Biochemist: Which surface does this 88-residue minibinder cover on its target, elongation factor 1-beta from a Candidatus Woesearchaeota archaeon?

Target: MGKAYVIITLRIMPSSPEADLAHLQHHVDELVTKFAVKPGQFETKPFAFGLKALEVTFMMEESKGSTEPLEDDIKKIHDVENVEVTRIDRALG

Starting binder: SYYGIKVSEKEKEIIRELLKEGKELEKKGDYYAAVKRVYERAAELLPKDSPLFKRIKEIYERYGSDPDEGFHKLVYAALRRFLERLLQ

Predicted starting complex, target first:
């Protein structure tokens, strides 16, 4: 019998244009891989005034209840100003 | 910051009321009702054209409005965290 899963996107906003997005992505990837059912998928999106946001999309069990522990861990990474949930969808399948 | 909706001190007081009302329903474990209550009170207290109200409405309509959906705890958590960030 299957478990219920959801697809989540987090937007990770660096504190300055000088932030090293590749190193940030590596740290986030490690945290997400431990939290989600499998590694997340990443995009970098332009945002404003030379800033770029890092977005990670991943699948988690609905019963996990919250992404807050992951968000808090990501916020502790150097050069992260904010983490925001931008997508919640039921996983099909 | 670069990223957020800017809120006035009046709007911050409204956000605190929304969080209080949502928490009352969260304590009962009724996450659908918590999200809905925050939306309904926001509609009463905020101008319909405010960026704050528009974001709360979007979250409710997109994720929170179907009582048969199973992820209302996640929706409430996302809504609560969004509101809390604006108080900082």
């Amino acid at each position: 019998m299957g478990k219920a899963y959801v697809i989540i996107t987090l937007r990770i906003m660096p504190s300055s244009p000088e932030a090293d997005l590749a190193h940030l992505q590596h740290h986030v990837d490690e945290l997400v891989t431990k939290f989600a059912v499998k590694p997340g998928q990443f995009e970098t999106k332009p945002f404003a005034f030379g800033l770029k946001a890092l977005e990670v999309t991943f699948m988690m069990e609905e019963s996990k209840g919250s992404t807050e522990p992951l968000e808090d861990d990501i916020k502790k990474i150097h050069d992260v100003e904010n983490v925001e949930v931008t997508r919640i969808d039921r996983a099909l399948g | 910051s670069y990223y957020g909706i800017k809120v006035s001190e009046k709007e911050k007081e409204i956000i605190r009321e929304l969080l209080k009302e949502g928490k009352e329903l969260e304590k009962k474990g009724d996450y659908y009702a918590a999200v809905k209550r925050v939306y309904e009170r926001a509609a009463e207290l905020l101008p319909k054209d405010s960026p704050l109200f528009k974001r709360i409405k979007e979250i409710y309509e997109r994720y929170g409005s179907d009582p048969d959906e199973g992820f209302h705890k996640l929706v409430y958590a996302a809504l609560r965290r969004f509101l809390e960030r604006l108080l900082q």

Structural biologist: It covers strands bearing the target's hydrophobic V6, V85 and I88, the loop at G65 and S66, and an acidic helix carrying E68, E71 and D72. All structures and binding changes here are computed predictions, not observations.

Biochemist: Binder Y2 rests on target L51, and binder E69 pairs with target R90. Rate Y2D with E69L as positive, negative or null for affinity.

Structural biologist: Strongly negative, by prediction. No reliable pose emerges, but losing both an aromatic contact and a salt bridge may be the cost.

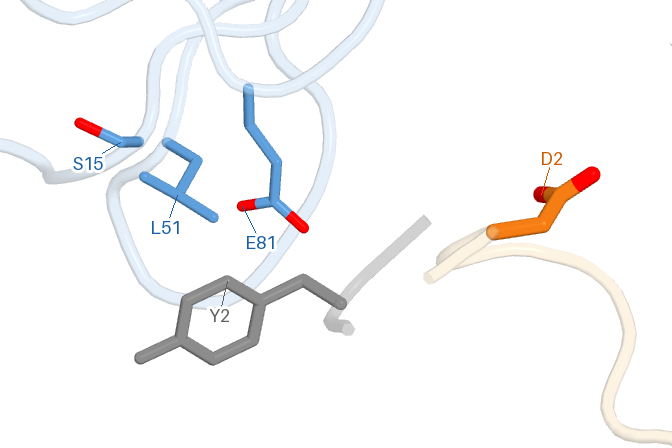
Y2D overlaid on the earlier pose near target S15, L51 and E81, with the old side chain gray, the new orange and the target blue. Dashes in these pictures mark polar contacts in a single prediction; a bond that most other predictions lack is treated as absent in the text.

Biochemist: Besides Y2 on target L51, binder K73 touches target G65, and binder L74 touches target V6, G65 and S66. Is the Y2F, K73G, L74I mutant predicted to strengthen or weaken binding?

Structural biologist: Neither; predicted binding barely moves, so the starting design stays. F2 meets target A48 and L51, G73 grazes the loop, and I74 meets target V6 and I88. Small gains and losses may cancel.

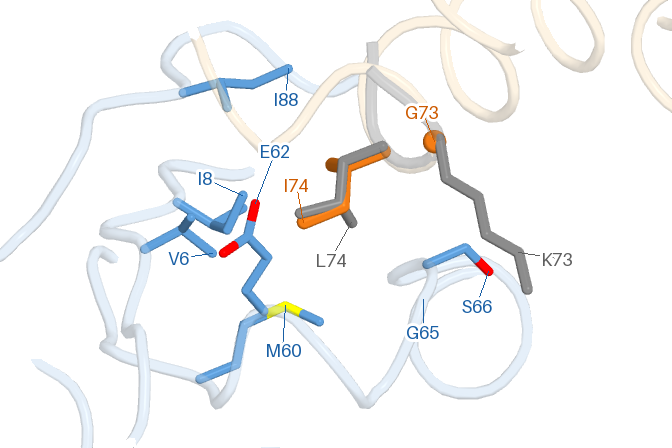
L74I and K73G near target V6, G65, S66 and I88.

Biochemist: Binder F71 lies against target V6, I88, D89 and R90. What's F71H, with neighboring L74Y, likely to do to binding?

Structural biologist: Diminish it greatly, the model predicts. The pose is uncertain; a polar histidine and bulky tyrosine may suit this hydrophobic patch poorly.

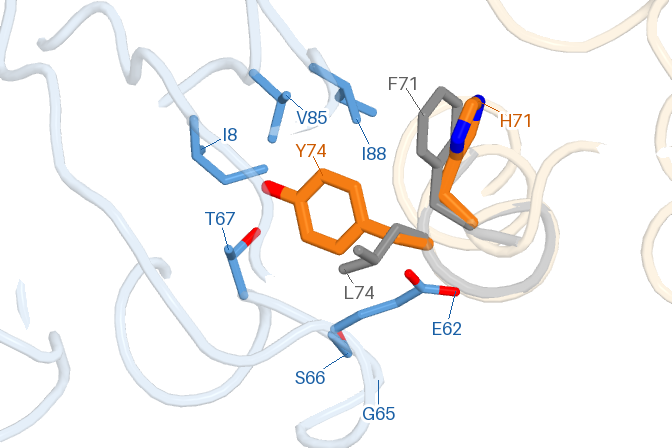
L74Y and F71H overlaid on the earlier pose near target I8, E62, G65 and I88.

Biochemist: Tell me plainly whether F71Y and L74I at that patch help or harm, alongside G22A, away from the interface in binder helix 1.

Structural biologist: They help predicted binding, making this the best design so far. Y71's backbone hydrogen-bonds to target E62, while binder I74 and V75 reach target I88. Better hydrophobic packing is plausible, though no single mutation can take credit.

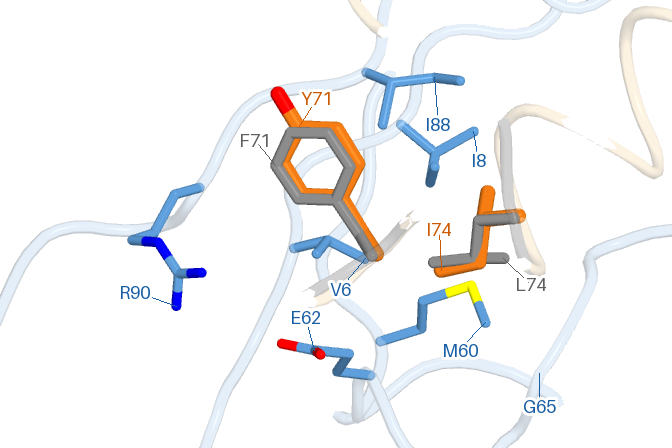
L74I and F71Y near target V6, E62, I88 and R90.

Biochemist: Binder R81 bridges to target E68, E71 and D72. How would you rate R81Q, with Y71R on the hydrophobic patch and K73F beside target G65?

Structural biologist: Strongly negative for predicted affinity. There's no dependable pose, but neutralizing the acidic helix's partner while putting charge on hydrophobic surface could explain it.

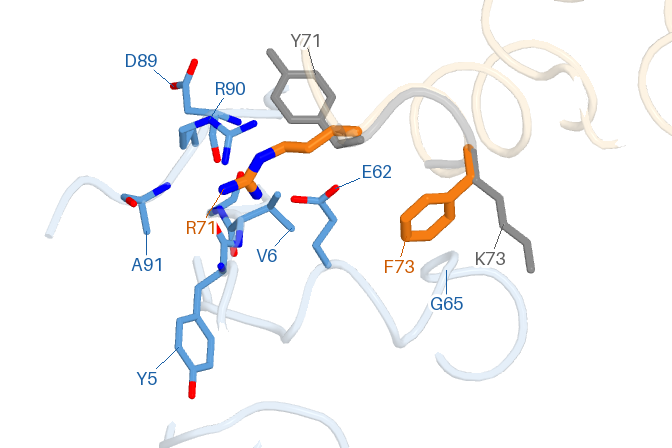
Y71R and K73F overlaid on the earlier pose near target V6, E62, G65 and R90.

Biochemist: Binder Y2 touches target L51, binder Y3 spans target M13, P14, F47, L51 and E81, and binder A77 grazes target S66. Should Y2L, Y3S and A77K strengthen or weaken binding?

Structural biologist: They're predicted to weaken it. L2 reaches target S15, F47, L51 and E81, and K77 meets target E68, but S3 makes little contact. Serine probably can't replace the ring's broad surface.

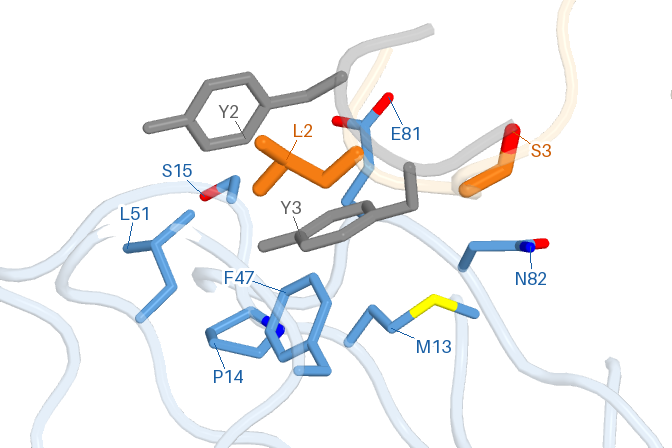
Y3S and Y2L near target M13, P14, F47 and L51.

Biochemist: Binder Y63, in helix 3, contacts target T86, R87 and I88. What's Y63I likely to do, with K73R and I74F beside target G65?

Structural biologist: Diminish binding, in the prediction. I63 loses contact and R73 skims the loop, while F74 reaches target I8 and M60. The pose shifts and binder Y3 leaves target M13, perhaps because the larger ring displaces the binder.

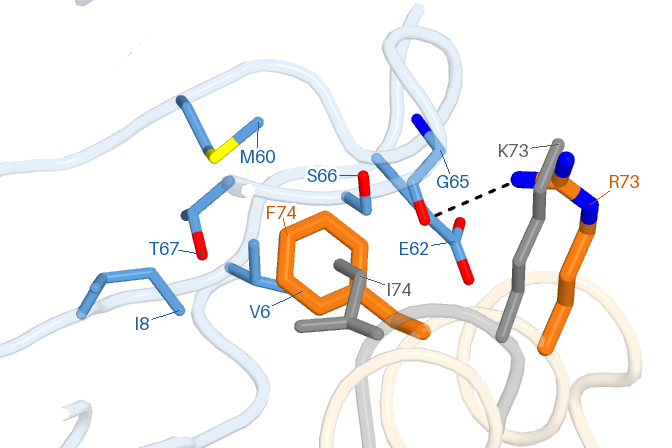
I74F and K73R near target V6, I8, M60 and G65.

Biochemist: Do Y2N, Y71F and K73R help or harm? The old residues touch target L51, the hydrophobic patch and G65, respectively.

Structural biologist: Neither, really, in the model, so they aren't kept. N2 disengages, while F71 and R73 hold similar contacts. Binder D66 replaces E69 as the partner of target R90, possibly compensating.

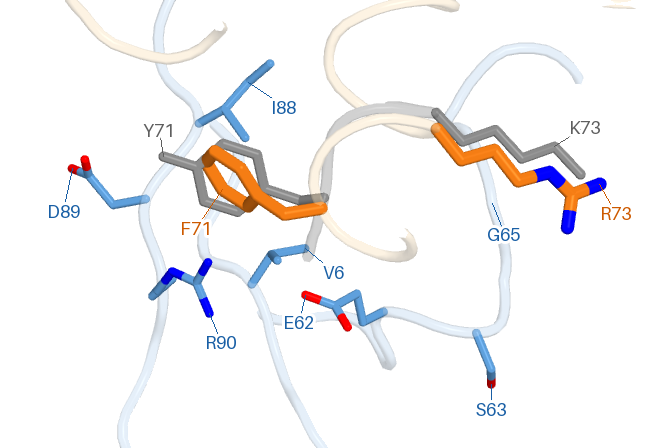
Y71F and K73R near target V6, E62, G65 and R90.

Biochemist: Binder Y2 still rests on target L51, and binder F82, in helix 4, has no lasting contact. Rate Y2W with F82K.

Structural biologist: Positive for predicted affinity, and both carry forward. W2 only brushes target E84, but K82 forms a salt bridge with it, replacing binder R55, and hydrogen-bonds to the backbone of target V85. Lysine seems suited to this acidic strand, though its effect isn't isolated.

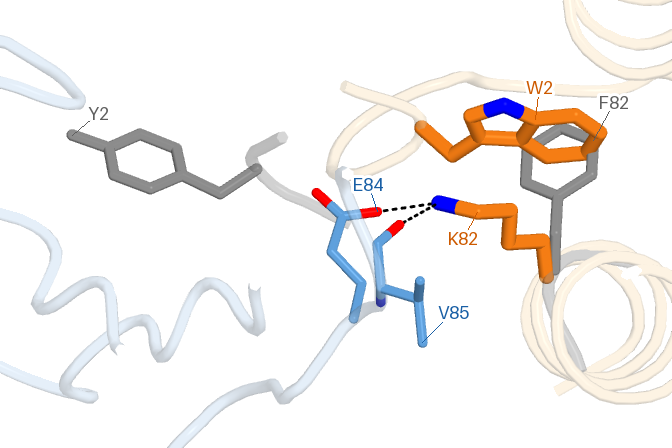
Y2W and F82K near target E84 and V85, with the old binder overlaid on the new pose.

Biochemist: Binder Y3 lies on target M13 and F47, binder A77 skims target S66 and E68, and binder R81 pairs with target E71 and D72. Stronger or weaker with Y3R, A77G and R81K?

Structural biologist: Predicted to be far weaker, with no trustworthy pose. The ring is gone, glycine may loosen the helix, and lysine may bridge two carboxylates less well.

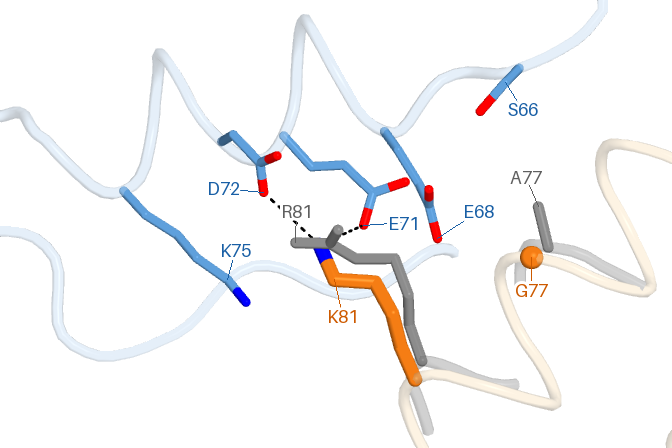
R81K and A77G near target S66, E68, E71 and D72.

Biochemist: Binder E69 pairs with target R90, and binder R85 hydrogen-bonds to target N82. What are E69R and R85E likely to do?

Structural biologist: Sharply diminish predicted binding. R69 hardly reaches target R90, E85 pairs with target K75, and binder Y3 loses several contacts. Both reversals put like charges near each other, which may outweigh the new bridge.

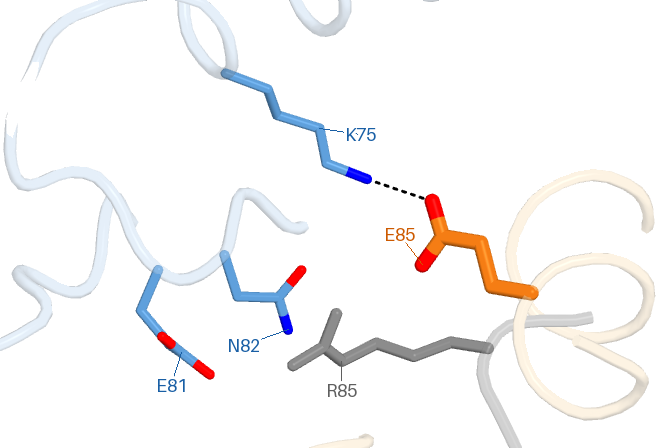
R85E near target K75, E81 and N82.

Biochemist: Binder G70 grazes target E62 and R90, between the binder's E69 bridge and Y71 on the patch. Plainly, do E69W, G70Y and Y71M help or harm?

Structural biologist: They harm predicted binding badly. Y70 meets target E62 and S63, but W69 loses contact and M71 keeps only target I88. Methionine probably covers the patch less well than a ring.

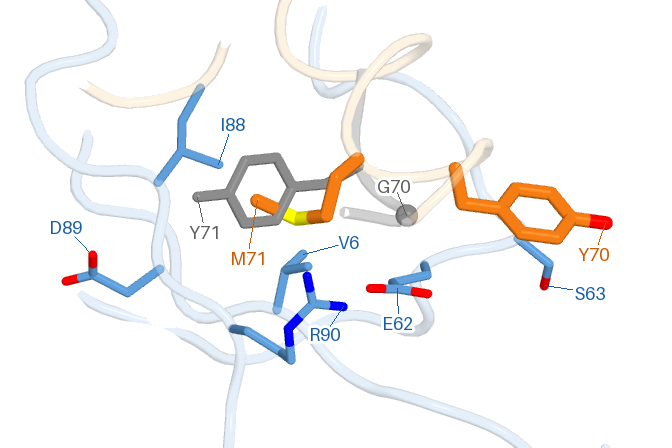
Y71M and G70Y near target V6, E62, S63 and I88.

Biochemist: Binder V75 just brushes target I88. Rate V75A with E69A and R85I, which replace the partners of target R90 and N82.

Structural biologist: Strongly negative, as computed. A69 loses the bridge, A75 remains marginal, and I85 touches target N82 without hydrogen bonding. Binder Y71 also loses its bond to target E62, so lost polar contacts may be responsible.

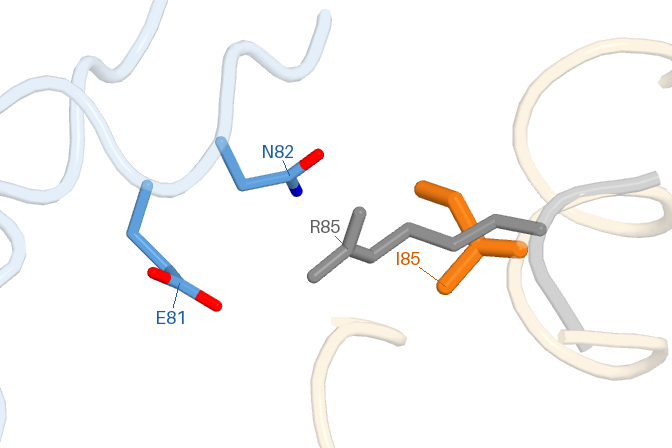
R85I near target E81 and N82.

Biochemist: With binder Y71 on the patch and binder A77 barely reaching target S66 and E68, should Y71F plus A77R strengthen or weaken binding?

Structural biologist: They're predicted to strengthen it, giving the best design so far. F71 keeps the backbone bond, R77 forms a salt bridge with target E68, and binder D66 takes over target R90. Extra positive charge facing the acidic helix plausibly contributes.

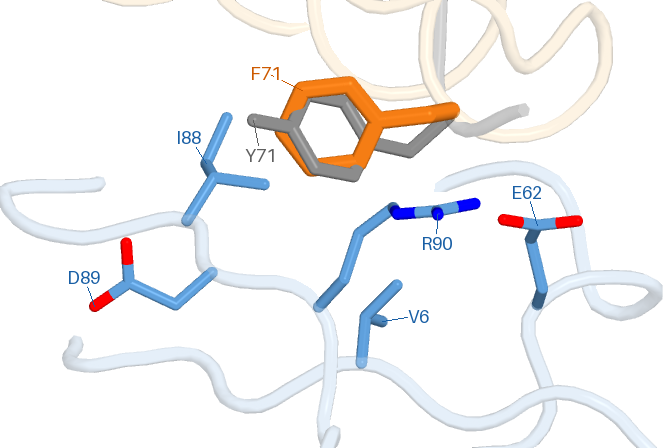
Y71F near target V6, E62, I88, D89 and R90.

Biochemist: Binder F71 now touches target I88, D89 and R90; binder I5 and H72 have no steady partners. What are I5L, F71Y and H72Q likely to do?

Structural biologist: Enhance predicted binding, so all three stay. Y71 regains target V6 and hydrogen-bonds to the backbone of target I88, perhaps through its hydroxyl. L5 and Q72 remain off the interface, so contacts don't explain any part they play.

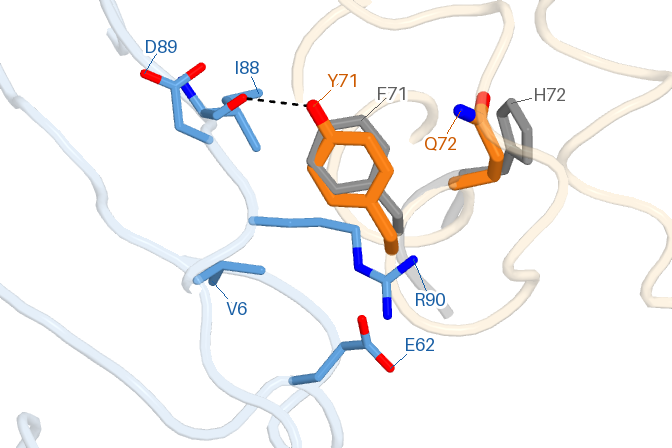
F71Y and H72Q near target V6, E62, I88 and R90.

Biochemist: Binder Y3 touches target M13, E81 and N82, binder R77 pairs with target E68, and binder A78 sits on target V85. Do Y3F, R77N and A78L help or harm?

Structural biologist: They harm predicted binding. F3 loses target M13, N77 trades the salt bridge for a hydrogen bond to the backbone of target G65, and L78 gains no partner. The lost charge pair and packing may both matter.

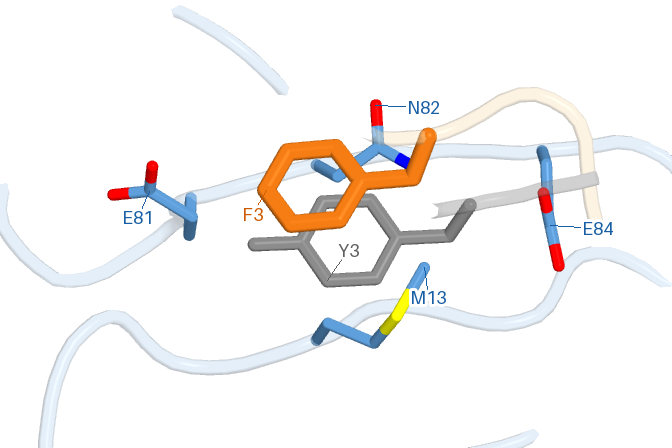
Y3F near target M13, E81, N82 and E84.

Biochemist: Which design is best overall?

Structural biologist: The one carrying Y2W, I5L, G22A, F71Y, H72Q, L74I, A77R and F82K. It's predicted to bind far better than the start, with a confidently modelled interface.

Final binder: SWYGLKVSEKEKEIIRELLKEAKELEKKGDYYAAVKRVYERAAELLPKDSPLFKRIKEIYERYGSDPDEGYQKIVYRALRRKLERLLQ

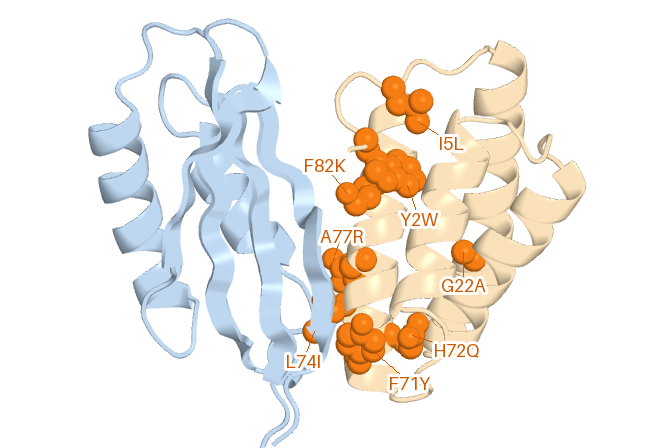
The final complex, with the target pale blue, the binder pale orange and changed side chains as orange spheres.

Biochemist: So what does this target want from a binder?

Structural biologist: The predictions favor a helix 4 that is hydrophobic over target V6, V85 and I88: an aromatic ring at 71, isoleucine at 74, and compact V75 and A78. They favor arginines at binder 77, 81 and 85 facing the acidic helix, and lysine at 82 beside the strand. Around these sit binder Y3, Y63 and an acidic partner for target R90, while binder positions 2 and 73 look more tolerant. Since mutations come in groups, individual blame is uncertain, but the predictions argue against replacing the tyrosines at 3 and 63, putting anything tried besides phenylalanine or tyrosine at 71, adding a ring at 74, or removing or reversing the complementary charges.